Antibody mutations at the surface of a bacterial GTP-binding protein

The starting design is an antibody Fv that sits across an acidic helical face of its target, a bacterial GTP-binding protein, and reaches onto the neighboring strands. All structures and binding outcomes here are computed predictions, and none was measured in an experiment.

Target sequence: MQNKILKIDDINGKVYEIDNWKEKQAPQLKNYFDERIDEIKTLYEDLLDNYKWNKIIYESRIMFQPVVGKKYHLYQNDKGKRFLSLISPSDWNLKKNKMNYIGTFKQDTQQRWNVVELNKNEL

Starting design: VH: QVQLVQSGAEVKKPGASVKVSCKASGYIFTNFNINWVRQATGQGLEWMGWINPKLGDTGYAQKFQGRVTMTRNTSISTAYMELSSLRSEDTAVYYCARVQVSSDSYRVRYWGQGTTVTVSS VL: QSVLTQPPSVSAAPGQKVTISCSGSSSNIGAYLVSWYQQLPGTAPKLLIYDNNKRRSGIPDRFSGSKSGTSATLGITGLQTGDEADYYCGTGDARQSLRLVFGGGTKLTVL

Modelled complex:
């Protein structure tokens, strides 16, 4: 098998086929697969979002050794460079420093960064 | 399979506190935030706050700041919401909810069955 | 009051179509994707539509959603008496971290 990974959206079509096997005579079976597929899609979306933020943070400038569980704030300057800082967005003037606040994150024991807060208006 | 099972109905007097539990099963408890949403009789849904069970972070709606405390016990996959200084206006059904969070979407896929809290003298 | 504005009620006959509007602002509907929930009497809400227009698995295609600017719309065609329920829109809000906001709810009556 050359391609082992199905697109997650293709699975929805497989569930709708159940109605055709015996003219809608297996509604509980269809519901079972519907719920399983919903949870699988949820886990996949969470994995992709988790990957995205960790890529962004690890590609950013970090001039310190992060402490597990401590809040760090991600900024982007006017040259497009991102950096992580202990200084919260309320503690400096973002417009005068020509930077945007992106969000606040905490590192867990697996070196994974978890979203605490996102600044949607500045993204 | 994914279930959120809440503690039973409570009757309280004004000034008391209530602590509602929400036991999760069918998924890895620390992977998703738990939100609390309440609904008074004949009224809409009112967001109270969230807890991130992995690190214990919380965020509360301004209206409840100072009266609500959200906690969890990860070893038994249970979230808690405690509301203090109860008033008659706090009479409502309280829901816990598992929220899927992404950068541009917050969705409530699973809700607890609700816990009725009645505040009367 | 509710952060998102919905009509308090709508009604139509079986087989007909209704739309339910949800009006917000740039900090909520303008910034986040919209979800729709159905609440039958005495039960918890149930997710119908997420990410503006995606149906949860098991939701029939006569339920649809859309978003334009700071407004969202739930469409229900082929109305059935079992569709009588309260319907809520919900989304995020950029003014507070991970905040959920909901509409005031719309009671659908099938006459």
């Amino acid at each position: 098998m050359q391609n082992k990974i199905l697109k997650i959206d293709d699975i929805n079509g497989k569930v709708y086929e159940i109605d055709n096997w015996k003219e809608k005579q297996a509604p509980q079976l269809k519901n079972y697969f519907d719920e399983r597929i919903d949870e699988i899609k949820t886990l996949y979306e969470d994995l992709l979002d988790n990957y995205k933020w960790n890529k962004i943070i690890y590609e950013s400038r970090i001039m310190f050794q992060p402490v597990v569980g401590k809040k760090y704030h991600l900024y982007q300057n006017d040259k497009g460079k991102r950096f992580l800082s202990l200084i919260s967005p309320s503690d400096w003037n973002l417009k005068k420093n020509k930077m945007n606040y992106i969000g606040t994150f905490k590192q867990d024991t697996q070196q994974r960064w978890n979203v605490v807060e996102l600044n949607k208006n500045e993204l | 399979q994914v279930q959120l099972v809440q503690s039973g109905a409570e009757v309280k007097k004004p000034g008391a506190s209530v602590k509602v539990s929400c036991k999760a099963s069918g998924y890895i408890f620390t992977n998703f935030n738990i939100n609390w949403v309440r609904q008074a009789t004949g009224q809409g849904l009112e967001w109270m706050g969230w807890i991130n069970p992995k690190l214990g972070d919380t965020g509360y709606a301004q209206k409840f700041q100072g009266r609500v405390t959200m906690t969890r016990n990860t070893s038994i996959s249970t979230a808690y919401m405690e509301l203090s200084s109860l008033r008659s206006e706090d009479t409502a059904v309280y829901y816990c909810a598992r929220v899927q969070v992404s950068s541009d979407s917050y969705r409530v896929r699973y809700w607890g069955q609700g816990t009725t809290v009645t505040v009367s003298s | 009051q509710s952060v998102l504005t919905q009509p308090p009620s709508v009604s139509a006959a079986p087989g007909q179509k209704v739309t339910i509007s949800c009006s917000g602002s740039s900090s909520n509907i303008g910034a986040y994707l919209v979800s729709w929930y159905q609440q039958l009497p005495g039960t918890a809400p149930k997710l119908l539509i997420y990410d503006n227009n995606k149906r949860r698995s098991g939701i029939p295609d006569r339920f649809s959603g859309s978003k334009s600017g700071t407004s969202a719309t739930l469409g229900i065609t082929g109305l059935q008496t079992g569709d009588e329920a309260d319907y809520y829109c919900g989304t995020g809000d950029a003014r507070q971290s991970l905040r959920l906001v909901f509409g005031g709810g719309t009671k659908l009556t099938v006459l």

Numbering runs sequentially along each chain, not by an antibody scheme, and antibody residues are marked heavy or light. Along the helix, heavy Arg98, Arg107 and Arg109 pair with target Glu39, Glu45 and Asp38, respectively. On the strands, heavy Lys54 and Asp57 pair with target Asp108 and Lys106, while light Ala31, Tyr32 and Ala94 gather around target Lys120 in a loop. Each trial is compared with the baseline, the best design up to that point.

Trial 1. What does heavy S102K, in CDR-H3, do to binding?

Result: Predicted affinity is about the same, and the baseline stays. The serine only grazes target Asp49, whereas lysine rests against it, forms a salt bridge with target Asp46 and hydrogen-bonds to the backbone of target Glu45. Losses elsewhere, including the salt bridge from heavy Lys54 to target Asp108, may cancel these gains.

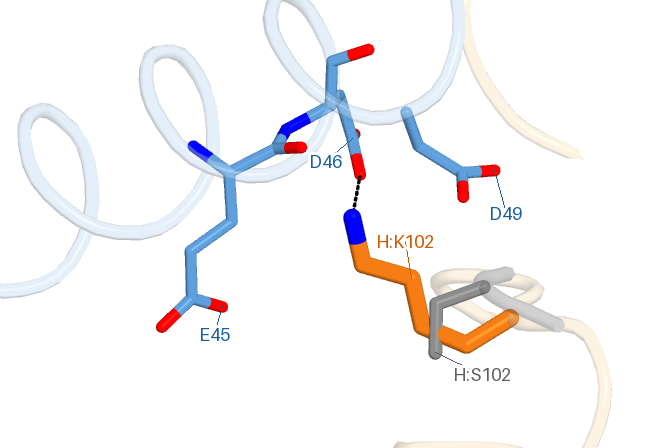
Heavy S102K near target Glu45, Asp46 and Asp49, with the old side chain gray, the new one orange and target residues blue. These views use one predicted model apiece and draw its polar contacts as dashes; the discussion ignores those that don't recur across predictions.

Trial 2. How does light R56H, in CDR-L2, fare?

Result: It comes out roughly level in the prediction and is not kept. Arginine forms salt bridges with target Glu35 and Asp38, while the shorter, mostly neutral histidine touches and hydrogen-bonds to Glu35 alone. The pose shifts, and new contacts, such as heavy Asn31 against target Leu43, may compensate.

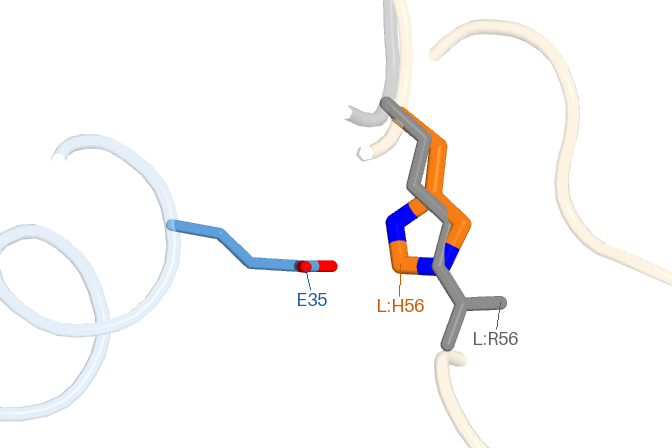
Light R56H near target Glu35, with the old binder laid onto the new pose.

Trial 3. What happens with heavy S102R?

Result: Predicted binding is much stronger, and S102R enters the baseline. In place of serine's faint contact with target Asp49, arginine makes a salt bridge with target Glu45. Heavy Asp57 also gains contacts with target Lys71 and Val116, although light Arg56 loses its bridge to target Asp38. Since lysine brought no gain here, positive charge alone seems insufficient. Arginine's broad guanidinium group may be better shaped to engage target Glu45.

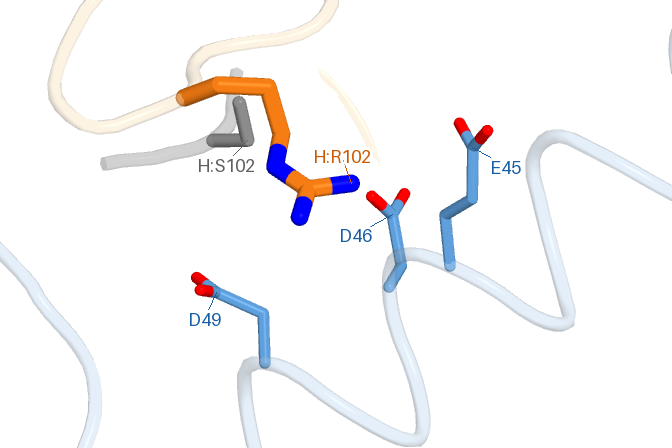
Heavy S102R beside target Glu45, Asp46 and Asp49.

Trial 4. What is the effect of heavy S103I, next along CDR-H3?

Result: The mutation is predicted to stabilize the complex and is carried forward. In the baseline, serine scarcely reaches target Leu118 and Lys120. Isoleucine settles against that leucine, and heavy Asn52 gains a hydrogen bond to the backbone of target Val115. Covering a hydrophobic patch plausibly outweighs the lost hydrogen bond between heavy Gln100 and target Asp46.

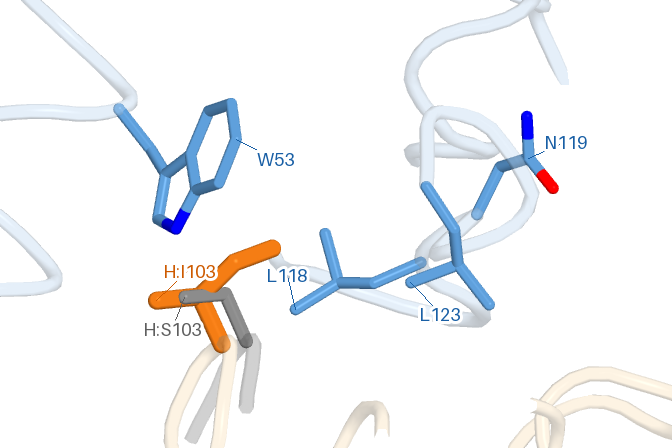
Heavy S103I among target Trp53, Leu118, Asn119 and Leu123.

Trial 5. How does light Y32E, in CDR-L1, compare with the baseline?

Result: It comes out far behind in the prediction, so tyrosine stays. Both side chains lie against target Lys120, and glutamate adds a salt bridge to it. However, heavy Trp50, Asn52 and Lys54 lose contacts with the target strands. An exposed charge pair often yields little because water competes for both partners, and it may be a poor substitute for an aromatic ring alongside the lysine.

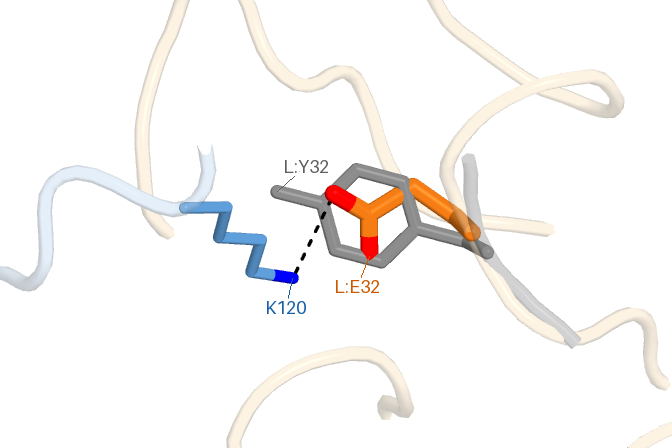
Light Y32E next to target Lys120.

Trial 6. What follows from heavy K54N, in CDR-H2?

Result: Predicted affinity decreases sharply, and the mutation is dropped. Lysine forms a salt bridge with target Asp108 and contacts target Asn114, though it sits near the like charge of target Arg112. Asparagine avoids that repulsion and hydrogen-bonds to target Asp108 and Asn114, but the bridge and nearby strand contacts disappear. The charge pair appears to be worth more than the repulsion costs.

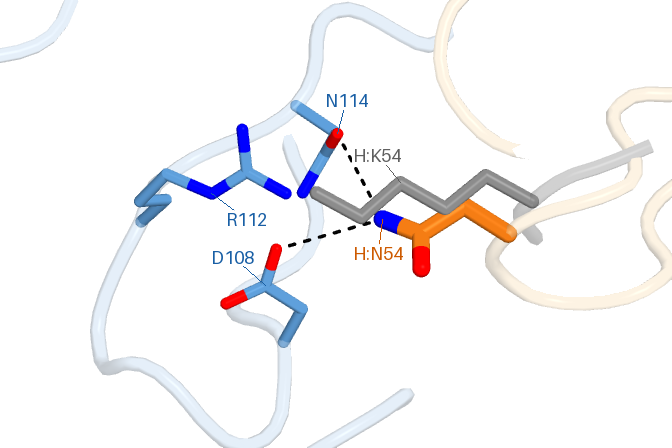
Heavy K54N with target Asp108, Arg112 and Asn114.

Trial 7. Does light S57N, in CDR-L2, alter binding?

Result: Predicted binding is essentially unchanged, and serine is retained. Both residues touch target Asp34 and hydrogen-bond to target Asp38. Asparagine lies more closely against the latter, while light Ala94 loses contact with target Lys120. Either small polar side chain seems able to fill this role.

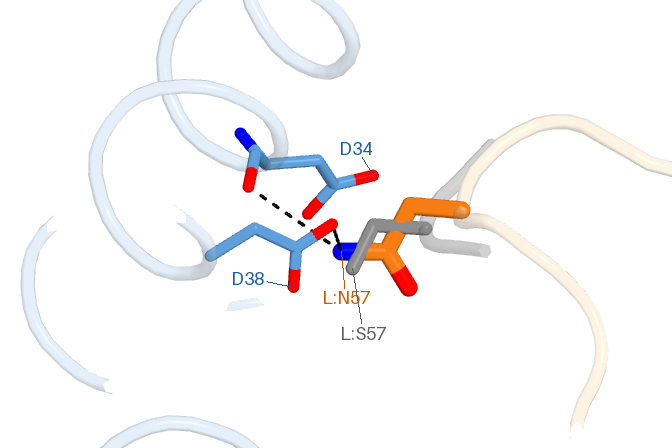
Light S57N beside target Asp34 and Asp38.

Trial 8. What does heavy F32W do in CDR-H1?

Result: It is predicted to destabilize the complex greatly, and the baseline stands. Phenylalanine rests on target Thr42 and Leu43, and tryptophan extends that contact to target Glu39. Yet the pose shifts, and heavy Trp50, Asn52 and Lys54 lose interactions with target Glu117, Val115 and Asp108. Fitting the larger ring against the helix may pull the antibody out of register with the strands.

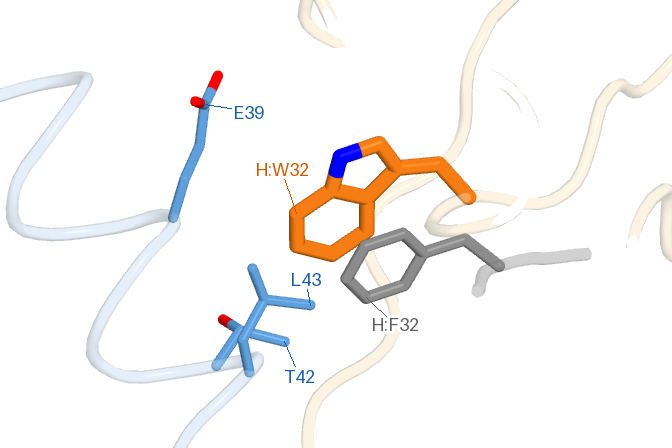
Heavy F32W near target Glu39, Thr42 and Leu43.

Trial 9. How does heavy Y27L, also in CDR-H1, turn out?

Result: Predicted binding is far weaker, so the mutation is set aside. Tyrosine only brushes target Glu39, while leucine sits against both it and target Leu43. Again the antibody moves, losing the same strand interactions as with heavy F32W. Closer contact with the helix apparently does not repay that loss.

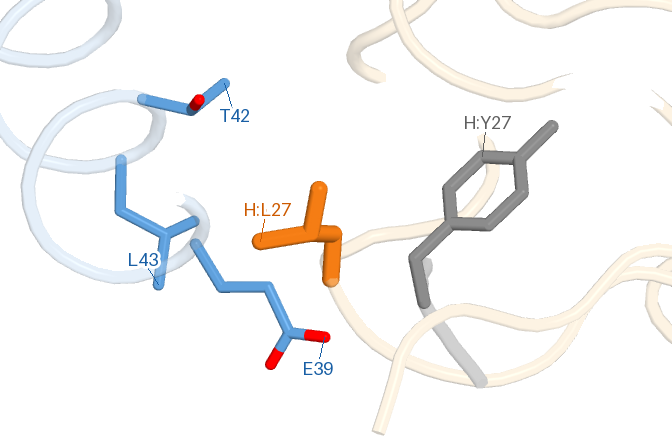
Heavy Y27L with target Glu39, Thr42 and Leu43.

Trial 10. What about heavy Y27W at the same position?

Result: Tryptophan is predicted to diminish binding, and tyrosine remains. Each ring makes only marginal contact with target Glu39, so the contacts do not explain the difference.

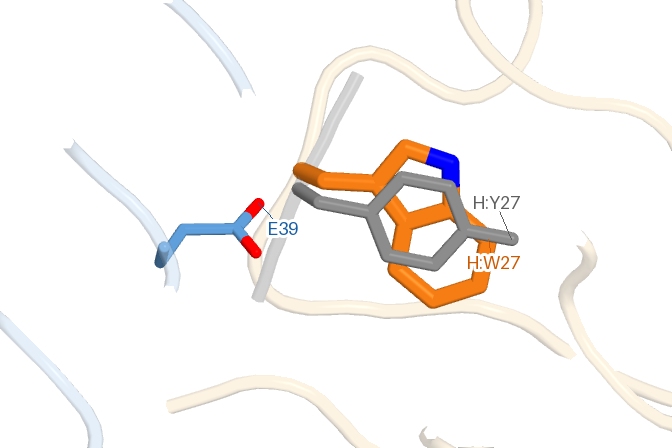
Heavy Y27W beside target Glu39.

Trial 11. What happens when heavy R102S restores the starting residue?

Result: Predicted affinity decreases steeply, and arginine is kept. In this baseline it lies along target Glu45 and forms salt bridges with target Glu45 and Asp49, whereas serine hardly reaches the aspartate. Strand contacts from heavy Trp50, Asn52 and Leu55 also vanish. The arginine thus appears to remain important with heavy Ile103 beside it.

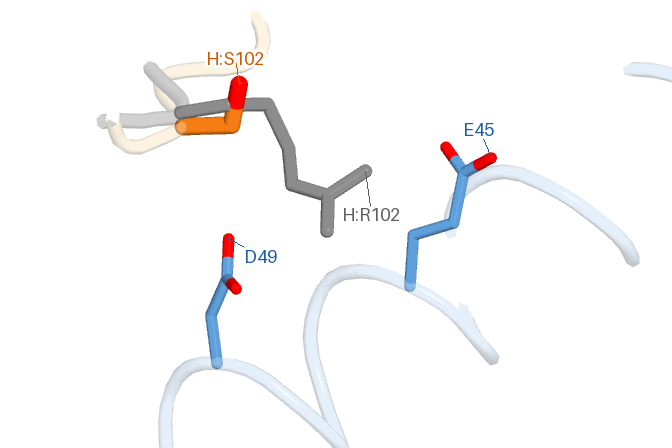
Heavy R102S near target Glu45 and Asp49.

Trial 12. How does heavy R109Q, in CDR-H3, affect the complex?

Result: The mutation is predicted to boost binding and joins the baseline. Arginine's salt bridge with target Asp38 gives way to a hydrogen bond from glutamine to target Thr42. Heavy Val2 gains contacts with target Glu35 and Glu39, and heavy Gln100 regains its bond to target Asp46, though light Arg56 loses its bridge to target Glu35. A shorter, neutral residue may let this arginine-rich loop settle better on the helix.

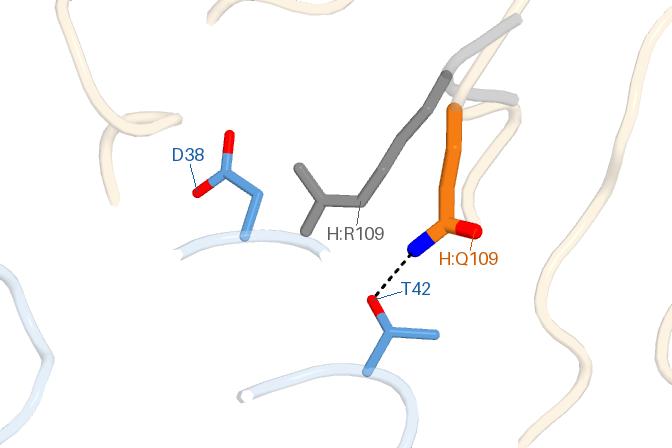
Heavy R109Q with target Asp38 and Thr42.

Trial 13. What is the effect of heavy R102T?

Result: This variant comes out behind in the prediction and is not adopted. Threonine merely skims target Asp49, giving up arginine's salt bridges with target Glu45 and Asp49. Like serine, it probably lacks the length and charge that this acidic patch rewards.

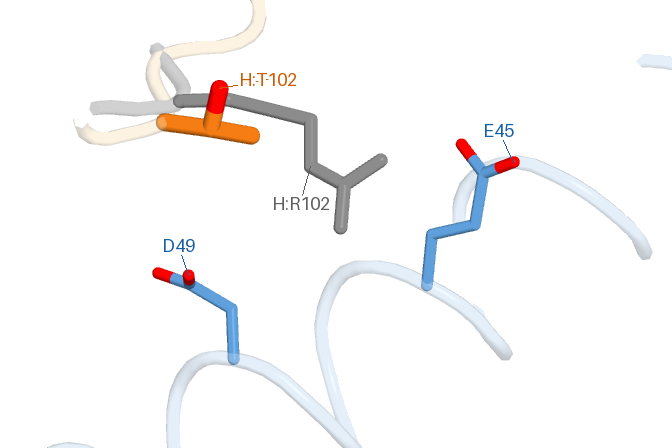
Heavy R102T beside target Glu45 and Asp49.

Trial 14. How does light S97H, in CDR-L3, fare?

Result: Predicted binding is weaker, and serine stays. Both residues touch target Glu117, but the hydrogen bond to the target backbone moves from Leu118 to Val116. Heavy Trp50 loses its contact with target Glu117, and heavy Lys54 its bridge to target Asp108. The bulkier histidine may disturb the heavy chain's fit on the strands.

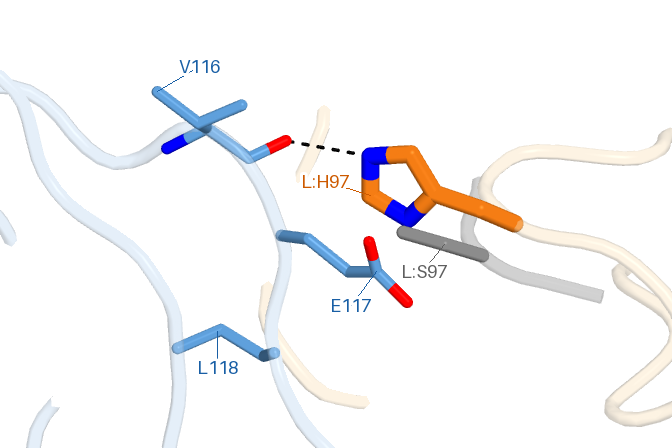
Light S97H near target Val116, Glu117 and Leu118.

The best design overall carries heavy S102R/S103I/R109Q with an unchanged light chain. Its predicted binding is much stronger than that of the start, and its interface is modelled with confidence.

Final design: VH: QVQLVQSGAEVKKPGASVKVSCKASGYIFTNFNINWVRQATGQGLEWMGWINPKLGDTGYAQKFQGRVTMTRNTSISTAYMELSSLRSEDTAVYYCARVQVRIDSYRVQYWGQGTTVTVSS VL: QSVLTQPPSVSAAPGQKVTISCSGSSSNIGAYLVSWYQQLPGTAPKLLIYDNNKRRSGIPDRFSGSKSGTSATLGITGLQTGDEADYYCGTGDARQSLRLVFGGGTKLTVL

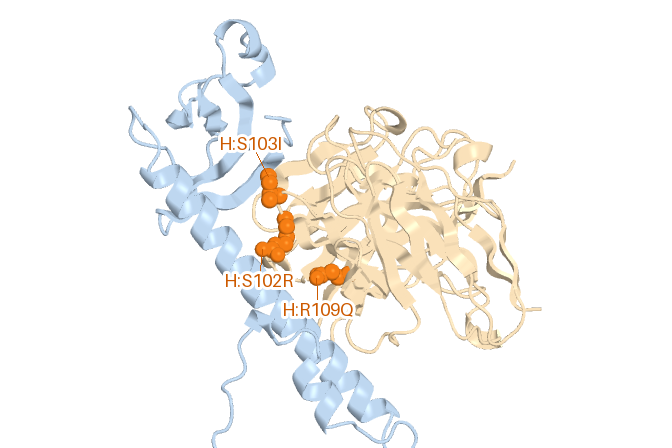
The whole final complex, with the target pale blue, the binder pale orange and the side chains of heavy S102R/S103I/R109Q as orange spheres.

Against this target, the predictions favor a binder that holds the acidic helix and the strands together. On the helix, they favor arginine at heavy 102, reaching target Glu45 and Asp49, over lysine, serine or threonine. Heavy Arg98 and Arg107 supply further salt bridges, yet neutral glutamine is preferred to arginine at heavy 109. Heavy 103 suits a hydrophobic isoleucine, which in the final model lies against target Trp53 and Leu118. On the strands and adjoining loop, the preferences are lysine at heavy 54 for target Asp108, a small serine at light 97 for the target backbone, and tyrosine at light 32 for target Lys120. Light 56 and 57 tolerate the polar replacements tried.

The predictions argue against enlarging heavy Phe32 to tryptophan or replacing heavy Tyr27 with leucine or tryptophan. More generally, they disfavor gaining a local salt bridge or closer packing at the expense of the strand contacts made by heavy Trp50, Asn52 and Lys54.